Scientist: How does a small protein grip a surface that is mostly leucine, isoleucine, valine and phenylalanine, yet bordered by charges and exposed backbone? It has to cover the oily parts while leaving polar groups with partners or water. That is the problem on subunit F of the A-type ATP synthase from a Candidatus Bathyarchaeota archaeon.

The target sequence is: MGKIAIVADQDTAMLFKLGGIRHTYAVRSQEEVEKVIKEIVEGGDFSVLILMERFAEVVQPLLTRMMKTQKYPIAITIPDRKGPIEKEVDPVFEIIKEALGVELKIKKKG

The starting binder, a 69-residue minibinder, is: MSKEEILETAKRRAKRLKKKLEKAEKKNKDVSLDEKEMLKALAGYVLLQMAGYGFDKDDFIEVVKDVMN

Here is the predicted structure of the unmutated complex.
């Protein structure tokens, strides 16, 4: 079973973690991105790495070098969000966790 | 951007991510992605698109259901 790793800024990583992804990595600098990518590629059993577009350009040489000997993870780049995330997101996070729990239970029983 | 445009963008971007995840799954010999992992990733991405623009939980649930359909 494949796992997904997500590397992003703090706000984005928090949103994915609240969505239920266990392996979210909040990074603040190019040095942190490179360190985390090395850990994910070398040490993890990840099938997919989701990476914010703004980080993808800075780590592409590293990813290219590491992927010469490894098939996994497959890197997927997603667009960065524009604009700030408002502080009133916390109640929404709890609602989303609850909604995801309901959807998973329905599929499991159906 | 209106709420309708944000909602439509969230659907479009999440469906594109779903297709990328499915393509990556097909290239992986050993392991398919768990439906639970795909749902979690798509839900997180939909939340990223919609958070902070005044959507409620019903709006979010509808978008996620549409994307997974």
């Amino acid at each position: 079973m494949g796992k997904i790793a997500i590397v992003a800024d703090q706000d984005t990583a928090m949103l994915f973690k609240l969505g239920g992804i266990r392996h979210t990595y909040a990074v603040r600098s190019q040095e942190e991105v490179e360190k985390v990518i090395k850990e994910i590629v070398e040490g993890g059993d990840f099938s997919v790495l989701i990476l914010m577009e703004r980080f993808a350009e800075v780590v592409q040489p590293l990813l290219t070098r590491m992927m010469k000997t490894q098939k996994y993870p497959i890197a997927i780049t997603i667009p960065d969000r524009k604009g700030p995330i408002e502080k009133e997101v916390d109640p929404v996070f709890e609602i989303i966790k609850e909604a995801l729990g309901v959807e998973l239970k329905i599929k499991k029983k159906g | 951007m209106s709420k309708e445009e944000i909602l439509e963008t969230a659907k479009r971007r999440a469906k594109r991510l779903k297709k990328k995840l499915e393509k990556a799954e097909k290239k992986n010999k050993d392991v398919s992605l768990d439906e639970k992992e795909m749902l979690k990733a798509l839900a997180g991405y939909v939340l990223l698109q919609m958070a902070g623009y005044g959507f409620d939980k019903d709006d979010f649930i509808e978008v996620v259901k549409d994307v997974m359909n």

Colleague: All the structures and binding effects here are computed predictions, not measurements. At the start, the binder's first helix lies along the target's strands, with L17 against target I78 and L21 against target V48 and I76. A loop carries binder L33 to target I4 and V48. The second helix sets L47 and L48 against target L15, and the third reaches target I95.

Scientist: What does D30G do, in the loop after the first helix?

Colleague: Predicted binding is essentially unchanged. Binder D30 only grazes target Y72, and glycine makes no lasting contact, so there seems little to lose. Binder K27 picks up a contact with target I74, but the starting design remains the best so far.

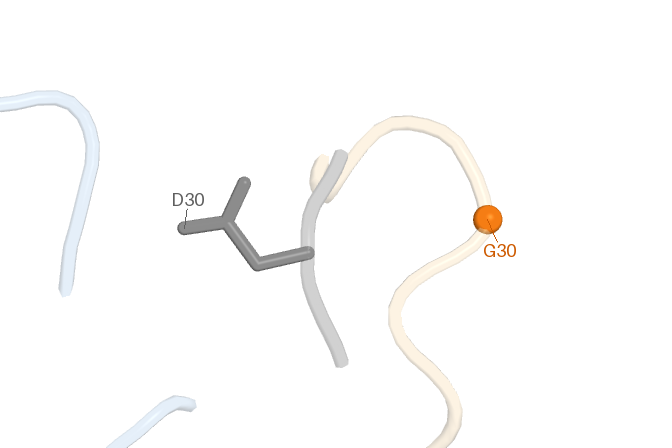
D30G, with the old binder laid onto the new pose and no target residue near enough to draw; close-ups show old side chains in gray, new ones in orange and target residues in blue. These views use one predicted model apiece and draw its polar contacts as dashes; the discussion ignores those that don't recur across predictions.

Scientist: And A24K, in the first helix?

Colleague: That is predicted to be harmful, so alanine stays. Binder A24 rests against target I74. The lysine mutant has no reliable pose, so its contacts are unknown, but a long, charged side chain plausibly fits poorly where a methyl group meets a hydrophobic strand.

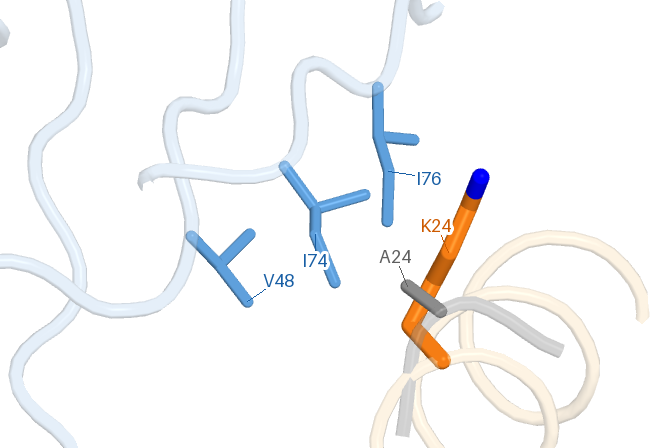
A24K, shown with target V48, I74 and I76.

Scientist: What about N28H/A43S, in that loop and the second helix?

Colleague: Predicted binding is improved, and this mutant becomes the best design so far. Binder N28 touches target Y72, whereas histidine reaches both Y72 and I74, perhaps because its ring offers a broader face. Binder A43 has no stable contact, while serine brushes target G19 and L100. Binder Y53 loses its packing against target R81. With both substitutions made together, neither can claim the gain alone.

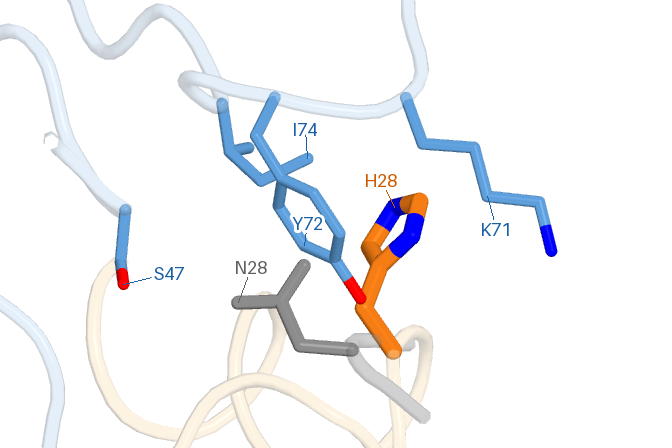
N28H, shown with target S47, K71, Y72 and I74.

Scientist: How does L21I fare in the first helix of that design?

Colleague: Predicted binding is sharply reduced, and leucine is retained. Binder L21 lies against target I76, and the mutant cannot be placed with confidence. Isoleucine has the same atoms but branches next to the backbone, which changes its shape and suits a helix less well. I infer that being hydrophobic is not enough here.

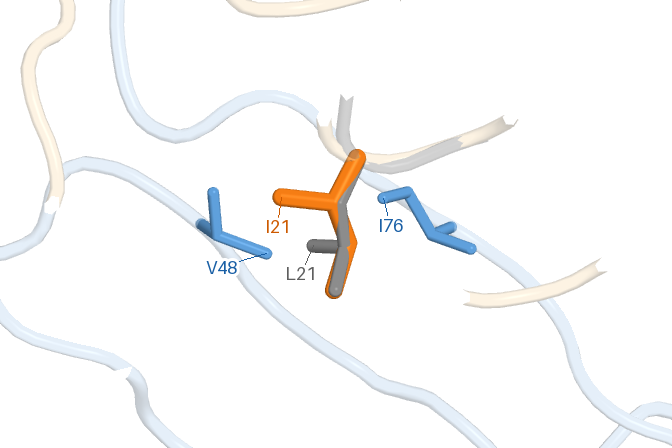
L21I, shown with target V48 and I76.

Scientist: What happens with K40A, in the second helix?

Colleague: It is predicted to be helpful and is carried forward. Binder K40 lies across target G19, G20 and I21, with its positive charge near target R22. Alanine keeps the G20 and I21 contacts without that charge, so relief of repulsion is a likely contributor. The pose also shifts: binder F60 meets target L100, and binder A24 leaves target I74.

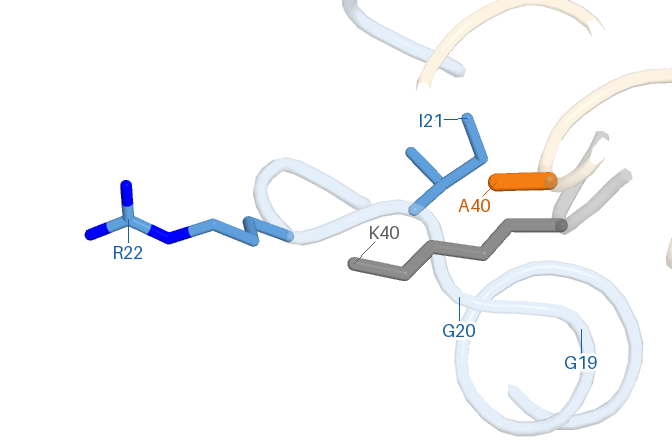
K40A, shown with target G19, G20, I21 and R22.

Scientist: And S32D, in the loop before the second helix?

Colleague: Predicted binding improves, so the aspartate is kept. The contacts don't explain why. Binder S32 makes a backbone-to-backbone hydrogen bond with target G2, while aspartate only skims target M1 and G2. A hydrogen bond from binder D30 to target Y72 disappears as well.

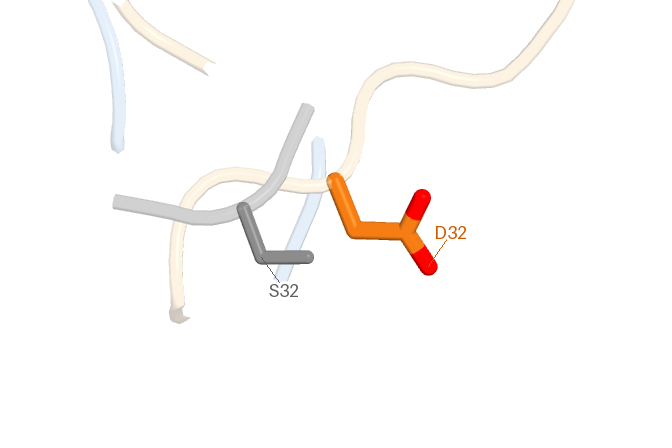
S32D, with no target residue near enough to draw.

Scientist: What about E37D, in the second helix?

Colleague: It is predicted to be harmless, with no clear benefit, so glutamate stays. Binder E37 sits against target G2, and the shorter aspartate lightly touches target G2, I4 and I21. Both carry a negative charge, and the exact reach appears to matter little.

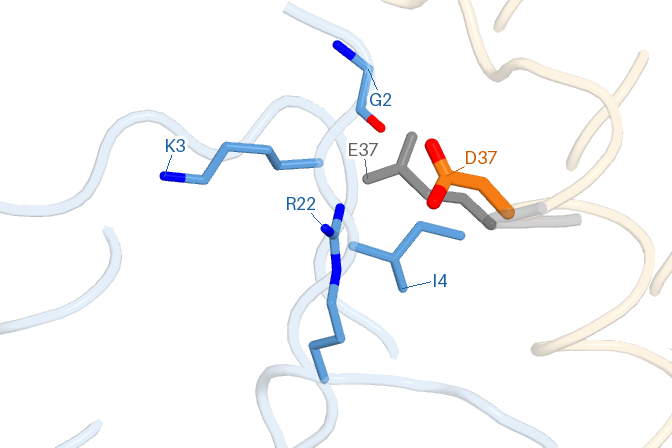
E37D, shown with target G2, K3, I4 and R22.

Scientist: What does D30G do in the current design?

Colleague: This time predicted binding is improved, giving a new best design so far. Binder D30 leans on target Y72, whereas G30 hydrogen-bonds to it through the backbone. Binder V31 gains target V48 and I74, and binder D32 forms a backbone bond with target G2. Glycine permits backbone angles that other residues resist, which may let the loop settle closer. Since it makes no real difference in the starting design, its benefit seems to depend on the substitutions adopted in between.

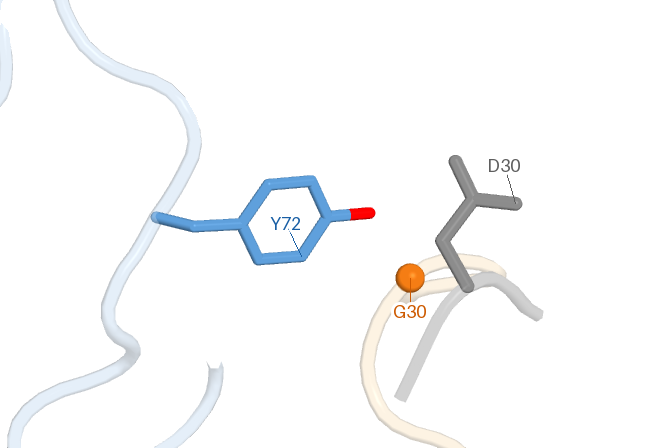
D30G, shown with target Y72.

Scientist: And S43G, in the second helix?

Colleague: Predicted binding is reduced, so serine remains. By now binder S43 sits against target G19, and glycine loses that contact. Binder R13 and Y45 gain hydrogen bonds to the backbone of target D80 and P79, respectively, and binder Y53 returns to target R81, but these do not compensate. The flexibility that can serve a loop tends to destabilize a helix, which may add to the cost.

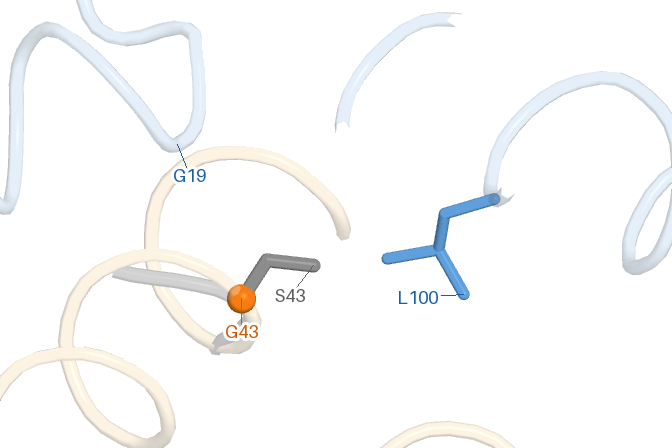
S43G, shown with target G19 and L100.

Scientist: What comes of L33F/D34E, just before the second helix?

Colleague: The pair is predicted to be very harmful and is dropped. Binder F33 meets the same target residues as leucine: G2, I4 and V48. Binder D34 grazes target M1, while glutamate has no persistent contact. Binder E37 gains target I4, but binder V31 loses target I74. The larger ring may disturb the loop's fit, though these modest changes hardly explain so large a loss, and the glutamate could share the blame.

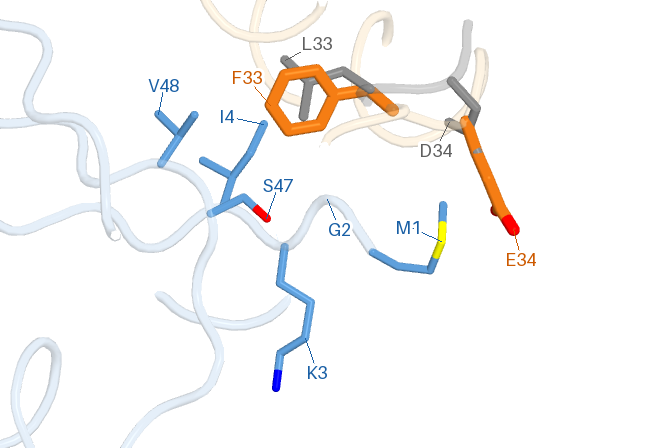
L33F/D34E, shown with target M1, G2, K3, I4, S47 and V48.

Scientist: And A40T/L48V, both in the second helix?

Colleague: Predicted binding is reduced, and neither is adopted. Binder T40 touches target G20 and I21, just as alanine does. Binder V48 retains target T12 and L15 and the backbone hydrogen bond to target R81, but trades leucine's packing against R81 for target F16. Binder Y45 gains a bond to the backbone of target P79, while binder D32 loses its bond to target G2. Both new side chains branch next to the backbone, so either might sit awkwardly in the helix.

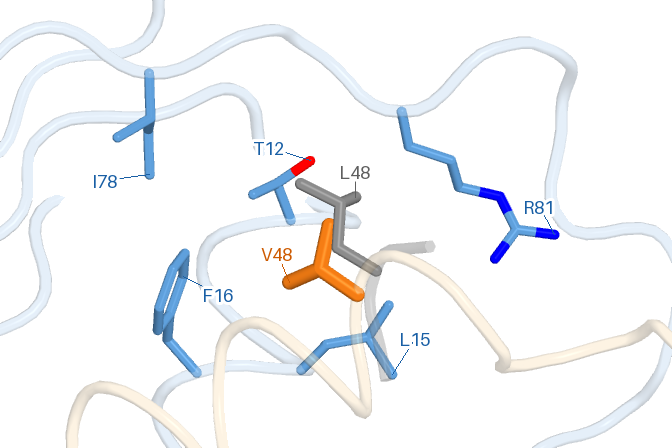
L48V, shown with target T12, L15, F16, I78 and R81.

Scientist: What about Y45E/K65R, in the second helix and near the binder's C-terminus?

Colleague: Together they are predicted to be helpful, and this is now the best design so far. Both positions actually give up contacts. Binder Y45 lies against target F16 and I78, which glutamate scarcely reaches, and R65 loses the packing and salt bridge that binder K65 has with target E103.

Elsewhere, binder R13 gains packing against target P79 and a hydrogen bond to the backbone of target D80. Binder L48 moves from target L15 to F16, and binder L39 leaves target L104. Removing the bulky ring may let its neighbors fit better, but the two substitutions cannot be judged separately.

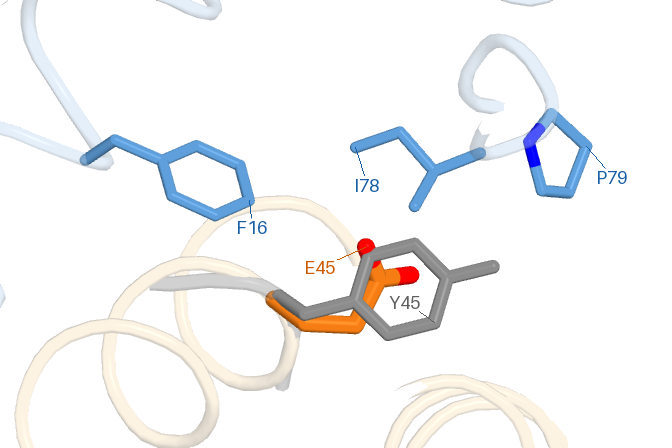
Y45E, shown with target F16, I78 and P79.

Scientist: How about A51S, in the loop after the second helix?

Colleague: Predicted binding is about the same, so alanine stays. Either residue touches target L15 and hydrogen-bonds to target R81 through the binder's backbone, a bond that needs no particular side chain. New contacts from binder L47, L48 and I61 to target F93, L15 and I96, respectively, bring no clear advantage.

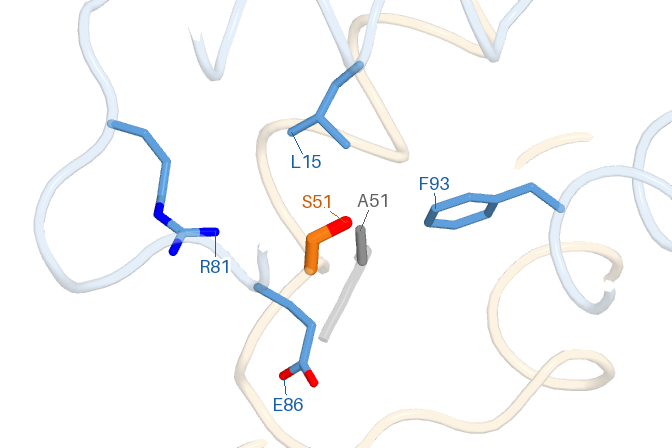
A51S, shown with target L15, R81, E86 and F93.

Scientist: And A51S/D59E, which adds a substitution in the third helix?

Colleague: That combination is also predicted to be harmless, and the best design so far stands. Binder S51 again preserves the contacts with target L15 and R81. Neither acid at binder position 59 stays in touch with the target, which probably explains why the extra length matters so little.

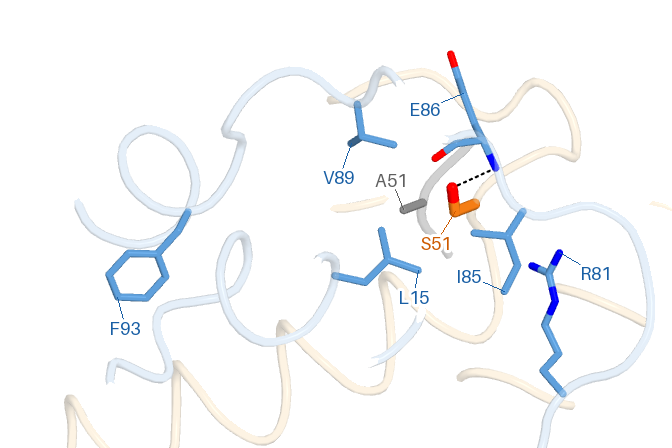
A51S, shown with target L15, R81, I85, E86, V89 and F93.

Scientist: What does T9R do, in the first helix?

Colleague: It leaves predicted binding effectively unchanged and is not kept. Binder T9 has no regular partner. Arginine brings a positive charge near target R81, and binder R13 loses its bond to the backbone of target D80. Both look unfavorable, but a flexible side chain at the rim may be screened by water.

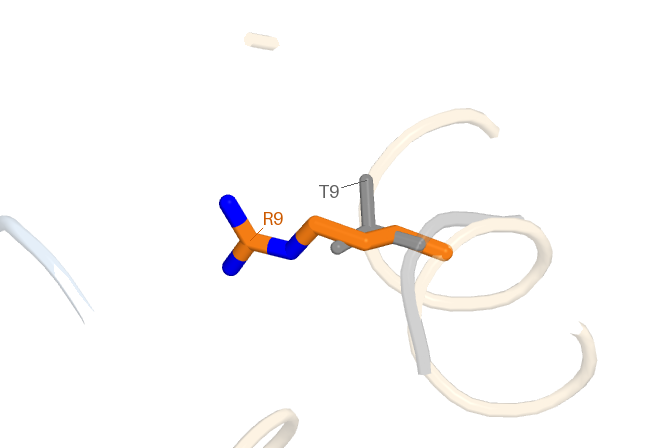
T9R, with no target residue near enough to draw.

Scientist: And R13E/G44T, in the first and second helices?

Colleague: Predicted binding is greatly reduced, and both are discarded. Binder E13 still touches target P79 and removes a positive charge near target K82, but it cannot donate arginine's hydrogen bond to the backbone of target D80. Binder G44 just brushes target L15, F16 and G19, whereas threonine presses against L15 and F16.

Binder L47 loses target L15 and L18, and binder V31 loses target I74, although binder A51, F55 and F60 gain target I85, I95 and A99, respectively. Threonine may wedge the helices apart. T9R loses the same D80 bond at no clear predicted cost, which casts suspicion on G44T without isolating it.

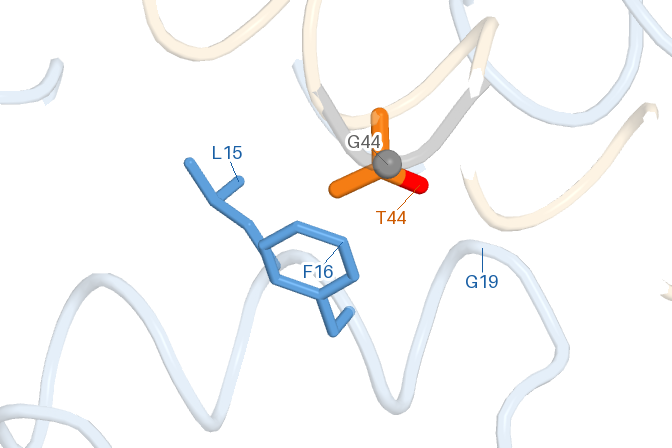
G44T, shown with target L15, F16 and G19.

Scientist: Which design comes out best overall?

Colleague: The one carrying N28H/D30G/S32D/K40A/A43S/Y45E/K65R. Its predicted binding is greatly improved over the start, and its interface is modelled with confidence.

Its sequence is: MSKEEILETAKRRAKRLKKKLEKAEKKHKGVDLDEKEMLAALSGEVLLQMAGYGFDKDDFIEVVRDVMN

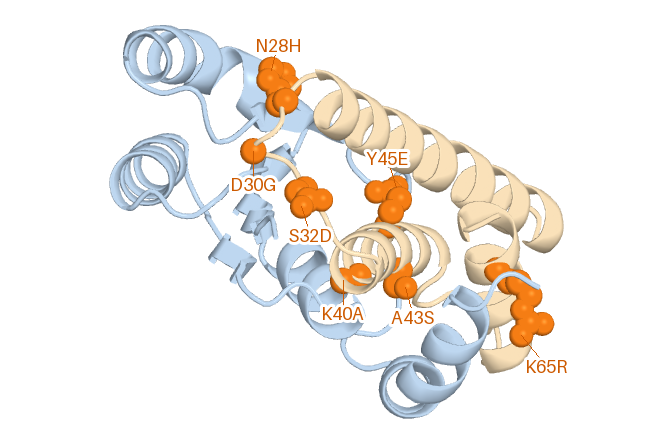
The whole final complex, with the target in pale blue, the binder in pale orange and side chains that differ from the start as orange spheres.

Scientist: So what does this target want from a binder?

Colleague: The predictions favor well-fitted aliphatic side chains over its hydrophobic surface. Binder L17, L21, V31 and L33 cover target I4, V48, I74, I76 and I78. Binder L47 and L48 meet target T12, L15, F16 and L18, while binder K57, F60 and I61 lie along target I95, I96 and A99.

Around the edge, they favor polar partners. Binder R13 and K20 hydrogen-bond to the backbone of target D80 and T77, and binder E37 forms a salt bridge with target R22. Binder Y53 and the backbone of L48 and A51 hold target R81. Once its surroundings suit it, a flexible G30 helps the binder's loop meet target Y72, beside binder H28.

Small residues are favored at binder positions 24, 40 and 43, and probably 44, though glycine at 43 goes too far. The predictions argue against lysine at binder position 24, a positive charge beside target R22 and isoleucine in place of binder L21. Less certainly, they warn against an aromatic ring at binder position 33 and against threonine or valine on the second helix's binding face.